User: A phenylalanine stands out on a helix of my target, PTS sugar transporter subunit IIB from Erysipelotrichaceae. How does a 64-residue minibinder meet it?

Target sequence: MICDIRIDDRLIHGQVVGCWVPQYSIDKIVVIDDELLTDKDRKVVLRFGCPEKVDLSFHSAGKTAEILLKGKDEGHRVMLLARKPKAILDMVKAGYVVKKITVGNMSPHNSTDIHIKGTTYISHEDLSNFKELLNYGVEIIMQFKPSDTPENLKTYFENS

Starting binder: MSEEEAIQEYVLLLILLYKAGKISSDTLRKIFEKIAKATNRRRNFRILMEELEEVIEDKKEREQ

Predicted starting complex, target first:
Amino acid sequence: MICDIRIDDRLIHGQVVGCWVPQYSIDKIVVIDDELLTDKDRKVVLRFGCPEKVDLSFHSAGKTAEILLKGKDEGHRVMLLARKPKAILDMVKAGYVVKKITVGNMSPHNSTDIHIKGTTYISHEDLSNFKELLNYGVEIIMQFKPSDTPENLKTYFENS
Amino acid sequence: MSEEEAIQEYVLLLILLYKAGKISSDTLRKIFEKIAKATNRRRNFRILMEELEEVIEDKKEREQ
Repeated sequence: MICDIRIDDRLIHGQVVGCWVPQYSIDKIVVIDDELLTDKDRKVVLRFGCPEKVDLSFHSAGKTAEILLKGKDEGHRVMLLARKPKAILDMVKAGYVVKKITVGNMSPHNSTDIHIKGTTYISHEDLSNFKELLNYGVEIIMQFKPSDTPENLKTYFENS
Repeated sequence: MSEEEAIQEYVLLLILLYKAGKISSDTLRKIFEKIAKATNRRRNFRILMEELEEVIEDKKEREQ
């Protein structure tokens, strides 16, 4: 079952591993990122950051949609993890239905000149992709850690 | 810095030393194995070593 669909620009870090993985009893993380498919160094680094009891895999958005449409998440507790909304939008466009996503952290860097709220800084491309996700009926919330009150980001995206 | 972030940083620095030609592939393997043992990476040890070999193979290919 898909327990959590999350955007976090650092992927596997303290809040994901220390809070969200235990919160949902995650046994498998799927990182959805086309650039990481060819980044062998980063894959090794991320695998070391992942808890020993949690399986880690890396796939494109299209491959992820294919796997999930075949029901391959059955019998597992899965977190889908992406750095940017594009990966999730591409998965949705490939036919996988997403009801809700959670934004954990999207820090400022080059080309992220839009501050949505809290620690969520995005590019104009990110904003466009988030708006498309809203058009697909995806609920988008911001929640950095489980103790935070989840906050719907719809109006923040619409007012940007 | 969290514990898992520190471990990731150490592994990255080790790979960068190898890519800079400062340590051999044999030294990279030995130190990587020590880190995996020290951080209790026993269940996934084979996968980690296989992914490390991909890093080594990739560097050799890019140098040709």

Reply: That residue is target F48. Side chains from all three binder helices surround it, while a binder loop hydrogen-bonds to target E52. All structures and binding effects here come from computation, not measurement.

User: What happens in a trial of the binder replacements L12I and L48E?

Reply: Predicted affinity is lower. Binder I12 still touches target V45, and binder E48 still meets target R47 and F48. A carboxylate beside an aromatic ring is plausibly a poor substitute for leucine, though either replacement could contribute. The starting binder remains the working design.

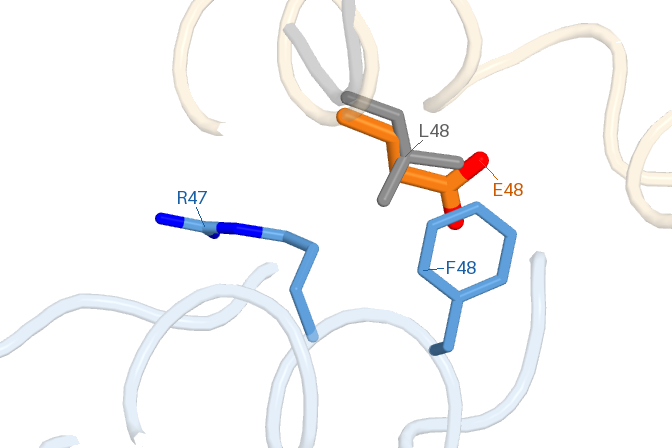
L48E beside target R47 and F48, with the old side chain gray, the new one orange and target residues blue. Only one of the repeated predictions is pictured each time, with dashes for its possible hydrogen bonds; a bond that most other predictions lack is treated as absent in the text.

User: And Q8A with R42P?

Reply: The pair is predicted to destabilize the complex severely, leaving no reliable placement for the binder. Binder Q8 hydrogen-bonds to the target I12 backbone and touches V45 and G49, while the binder R42 backbone bonds to target E52. Alanine lacks glutamine's amide and proline lacks a backbone NH, so either could remove an anchor.

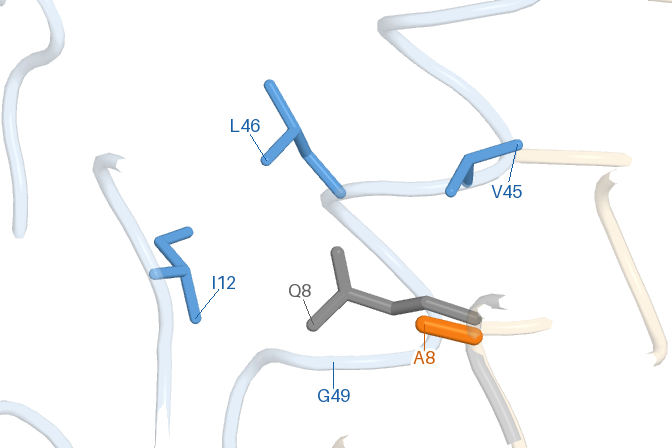
Q8A, laid onto the earlier pose, near target I12, V45, L46 and G49.

User: What about I35L and L48I?

Reply: The modelled interface improves, and this becomes the working design. Both positions keep touching target F48, and binder I48 retains target R47. Binder E51 shifts its nonpolar contact from target R47 to V44, which binder I15 leaves. Different branching may fit the ring better, but neither replacement can take the credit alone.

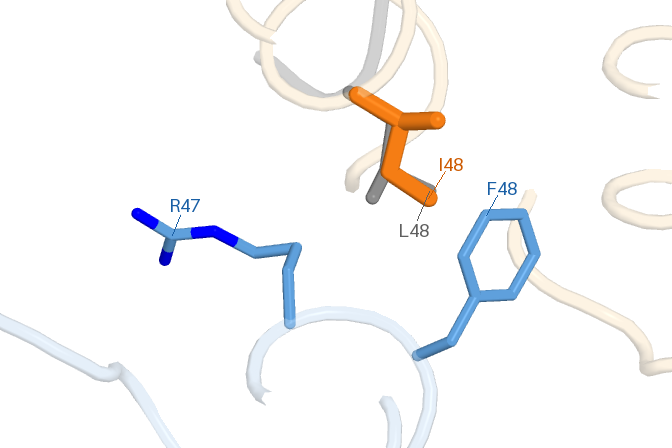
L48I beside target R47 and F48.

User: How do N44K and E51I fare on that background?

Reply: The variant is predicted to bind much worse, with no trustworthy pose. In the working design, binder N44 hydrogen-bonds to target E52, and binder E51 touches target V44 and forms a salt bridge with R47. Isoleucine cannot make that bridge, and lysine probably cannot reproduce asparagine's compact bonding geometry.

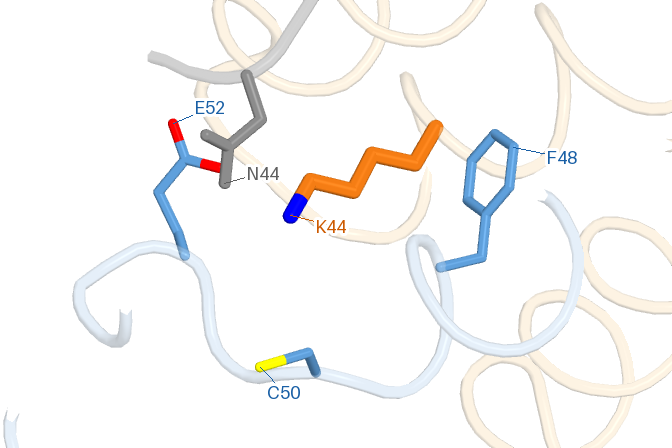
N44K, laid onto the earlier pose, near target F48, C50 and E52.

User: What do E4Y and E5D do?

Reply: They are predicted to stabilize the complex, and both join the working design. Binder Y4 keeps the contact with target V17 and adds P51, a natural partner for an aromatic ring. Binder D5 stays against target H13, trading a salt bridge with R10 for a hydrogen bond to the G14 backbone. These gains may outweigh the lost bridge and binder A36 easing away from target F48.

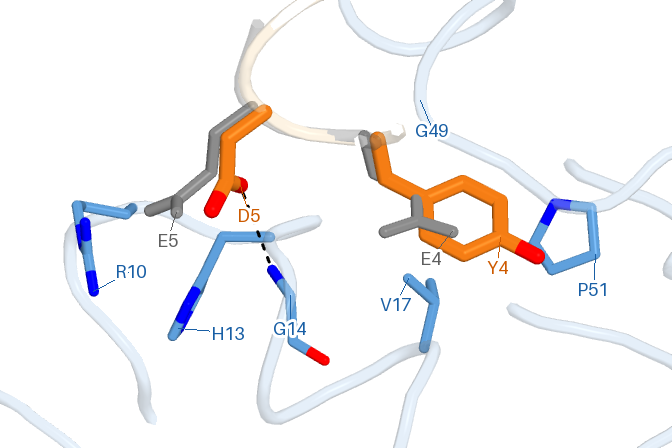
E4Y and E5D among target R10, H13, G14, V17, G49 and P51.

User: Suppose F32A is paired with N44K?

Reply: The modelled interface deteriorates sharply, and the binder's position becomes uncertain. Binder F32 lies against target F48, and alanine offers little to replace its ring. The asparagine that bonds to target E52 goes too, so the damage cannot be apportioned.

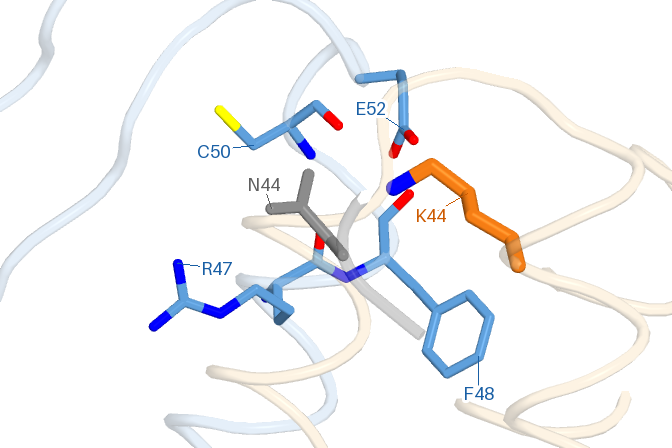
N44K, laid onto the earlier pose, near target R47, F48, C50 and E52.

User: And A36I with D58E?

Reply: Predicted affinity is about the same, so the working design stays. Binder I36 reaches target F48, which alanine only grazes. Binder E58 keeps target K40 but approaches the like-charged D41, and binder N44 loses its hydrogen bonds to target E52. Gains and losses may cancel.

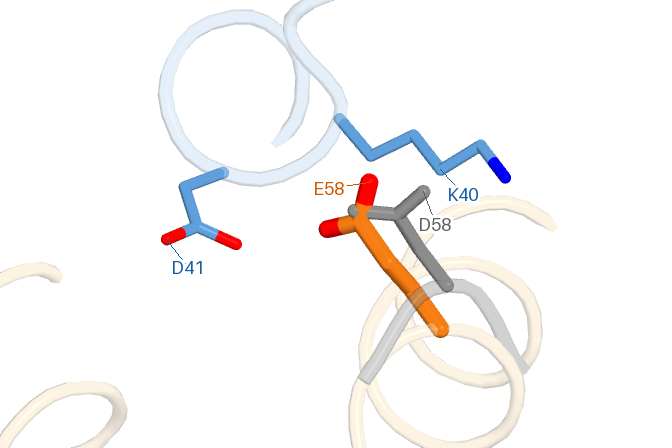
D58E beside target K40 and D41.

User: What follows from E33R and N40G?

Reply: The modelled interface is essentially unchanged. Binder position 33 has no lasting target contact with either charge, and binder position 40 only brushes target E52 before and after. Neither seems to contribute much.

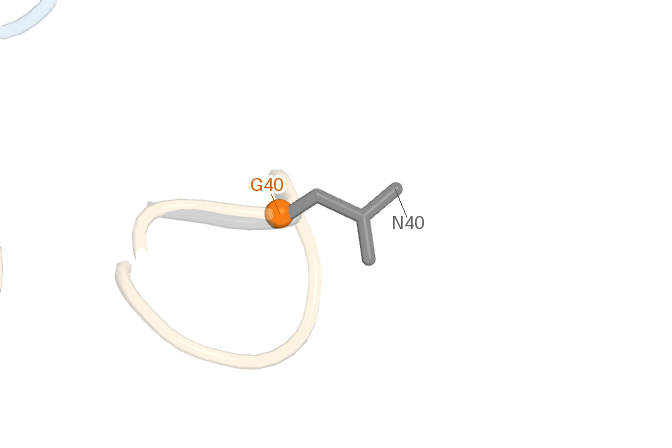
N40G, with no target residue close enough to draw.

User: And N40G with L52V?

Reply: This variant is predicted to bind about as well. Binder positions 40 and 52 remain at the fringes of target E52 and V44, respectively. Binder V11 and I15 pick up target V44 as binder E51 leaves it, and binder V55 loses target D41, apparently an even exchange.

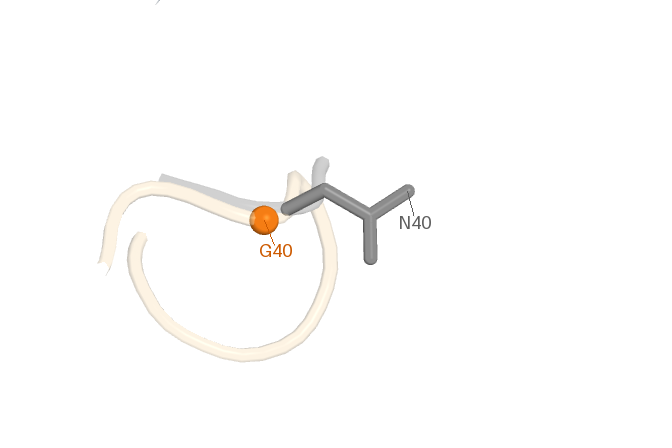
The binder's N40G site, with no target residue within drawing range.

User: How about R41F and N44D?

Reply: Predicted affinity is far lower. Binder F41 touches target F48 and E52 but lacks arginine's hydrogen bond to the F48 backbone. Binder D44 only skims target R47 and E52, and binder R42 loses its bond to E52. Although binder R43 gains a bond to the target V54 backbone, the loop's disrupted hydrogen bonding probably dominates.

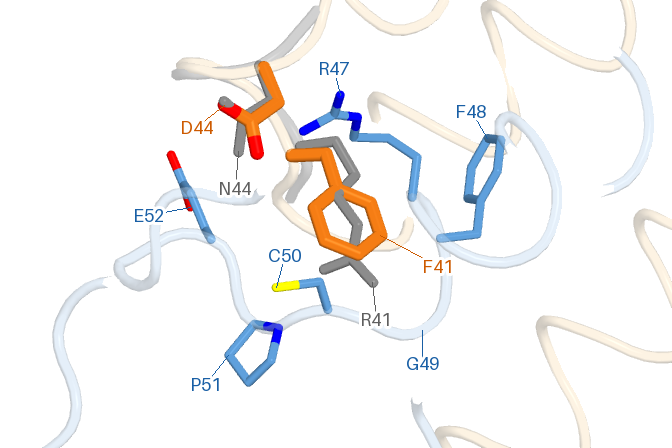
R41F and N44D beside target R47, F48, G49, C50, P51 and E52.

User: What is the effect of Y10I and K37R?

Reply: There is no appreciable change in predicted affinity. Neither binder position consistently reaches the target, before or after, which likely explains the tolerance.

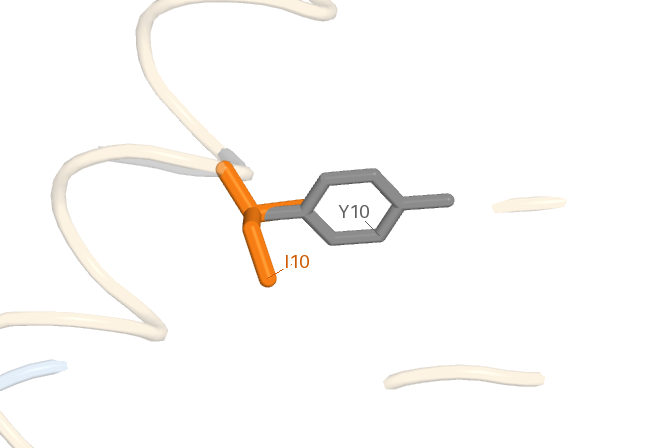
Y10I, with no target residue near enough to show.

User: And Y4L with L35F?

Reply: The variant is predicted to bind worse. Binder L4 touches target H13, G14, V17 and G49 but gives up P51, while binder F35 still meets target F48. Elsewhere, some contacts form and others break. Losing the tyrosine ring against proline, or crowding F48, could be responsible, but the contacts do not settle it.

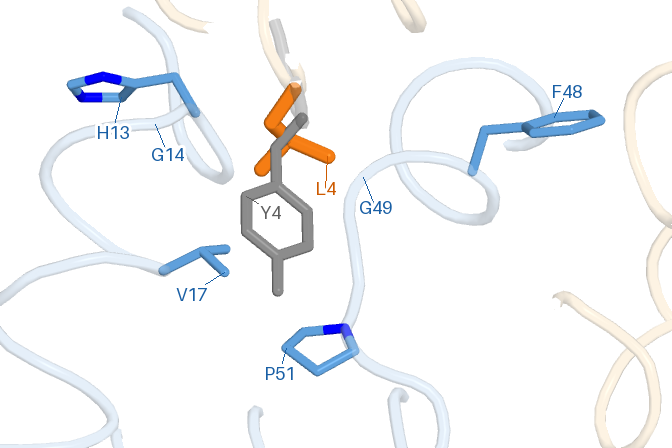
Y4L among target H13, G14, V17, F48, G49 and P51.

User: What about I7M and I48V?

Reply: Together they are predicted to destabilize the complex. Binder M7 keeps target F48, but the shorter binder V48 touches only F48 and loses target R47. Binder N44 also sheds hydrogen bonds to target E52. Valine may be too small here, though methionine's flexibility could also carry a cost.

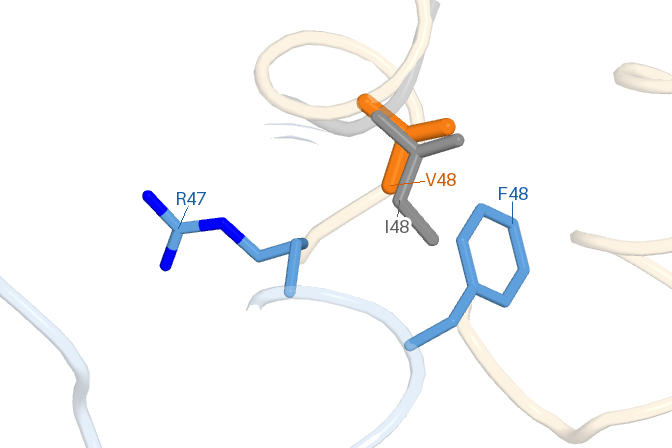
I48V near target R47 and F48.

User: How do V55H and D58Q do?

Reply: The modelled interface deteriorates greatly. Binder V55 rests against target K40 and D41, whereas histidine scarcely reaches K40. Binder Q58 loses aspartate's contact with that lysine, and binder N44 loses its bonds to target E52. A bulkier residue and a missing negative charge may loosen this end of the third helix.

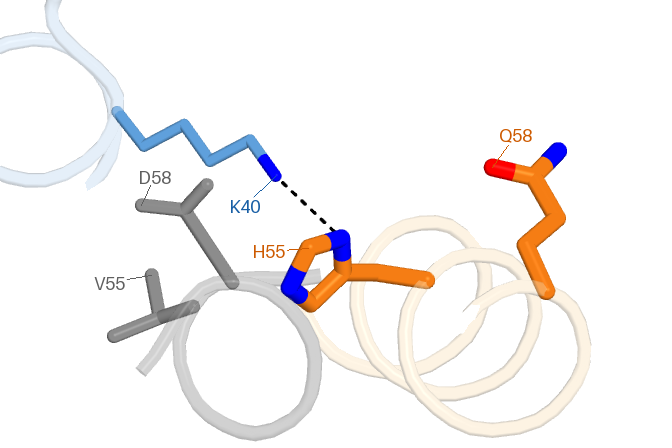
V55H and D58Q near target K40, with the old binder laid onto the new pose.

User: And V11A with N44K?

Reply: Predicted affinity is much lower. Binder A11 keeps target F48 but loses V45. Binder K44 forms a salt bridge with target E52, yet asparagine's hydrogen bonds disappear, as does the one from binder R42. Charge pairing seems unable to compensate for the altered loop and the smaller side chain at position 11.

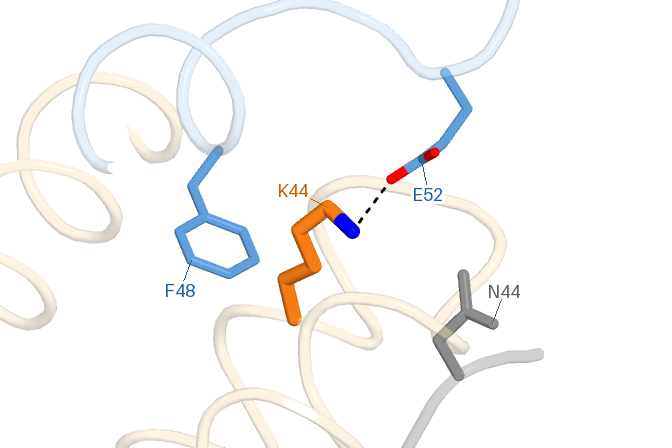
N44K near target F48 and E52, with the old binder laid onto the new pose.

User: What do K19H and N40K give?

Reply: The complex is predicted to be about as stable. Binder H19 keeps touching target D41, with a hydrogen bond replacing lysine's salt bridge, which may serve similarly. Binder K40, like the asparagine, hardly reaches target E52.

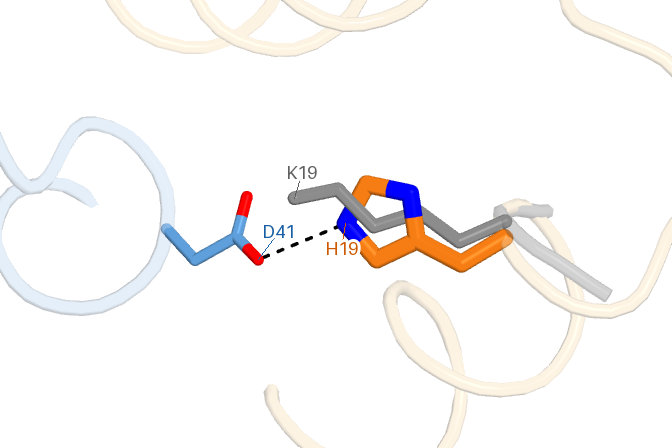
K19H beside target D41.

User: Which design comes out best overall?

Reply: The working design carrying E4Y, E5D, I35L and L48I. It is predicted to bind far better than the starting binder, and its interface is modelled with confidence.

Final sequence: MSEYDAIQEYVLLLILLYKAGKISSDTLRKIFEKLAKATNRRRNFRIIMEELEEVIEDKKEREQ

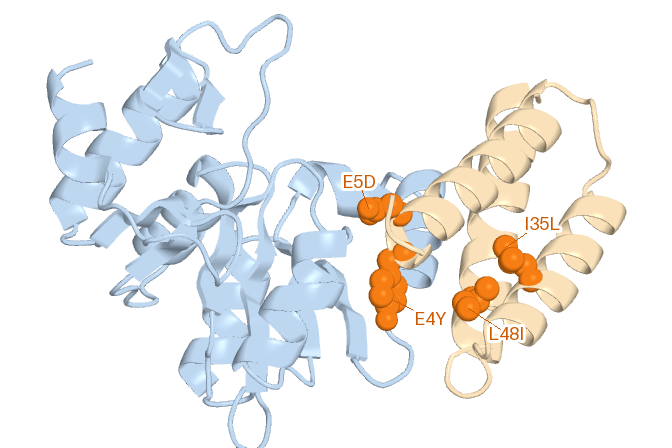
The final complex, with the target pale blue, the binder pale orange and side chains that differ from the start as orange spheres.

User: So what does this target want from a binder?

Reply: The predictions favor a fitted hydrophobic pocket around target F48, built from binder I7, V11, F32, L35 and I48. Variants that shrink this lining or put a charge in it fare worse. On the first helix, they favor aromatic Y4 against target V17 and P51, together with short, acidic D5 by target H13 and G14. Binder Q8 supplies an amide for the target I12 backbone.

They also favor keeping the binder loop from R41 to N44, which hydrogen-bonds to target F48 and E52. Every variant replacing N44 is predicted to bind far worse, although each carries another replacement, and one variant that keeps N44 loses its bonds without a net penalty.

At the edges, the favored pattern is acidic binder E51 for target R47, compact V55 and an acid at 58 for target K40, and a hydrogen-bond donor at 19 for target D41. Binder positions 10, 33, 37, 40 and 52 tolerate the replacements tried. Since replacements come in pairs, these individual preferences remain inferences, but the predictions argue against hollowing out the pocket, removing the loop's hydrogen-bonding groups or loosening the third helix from target K40.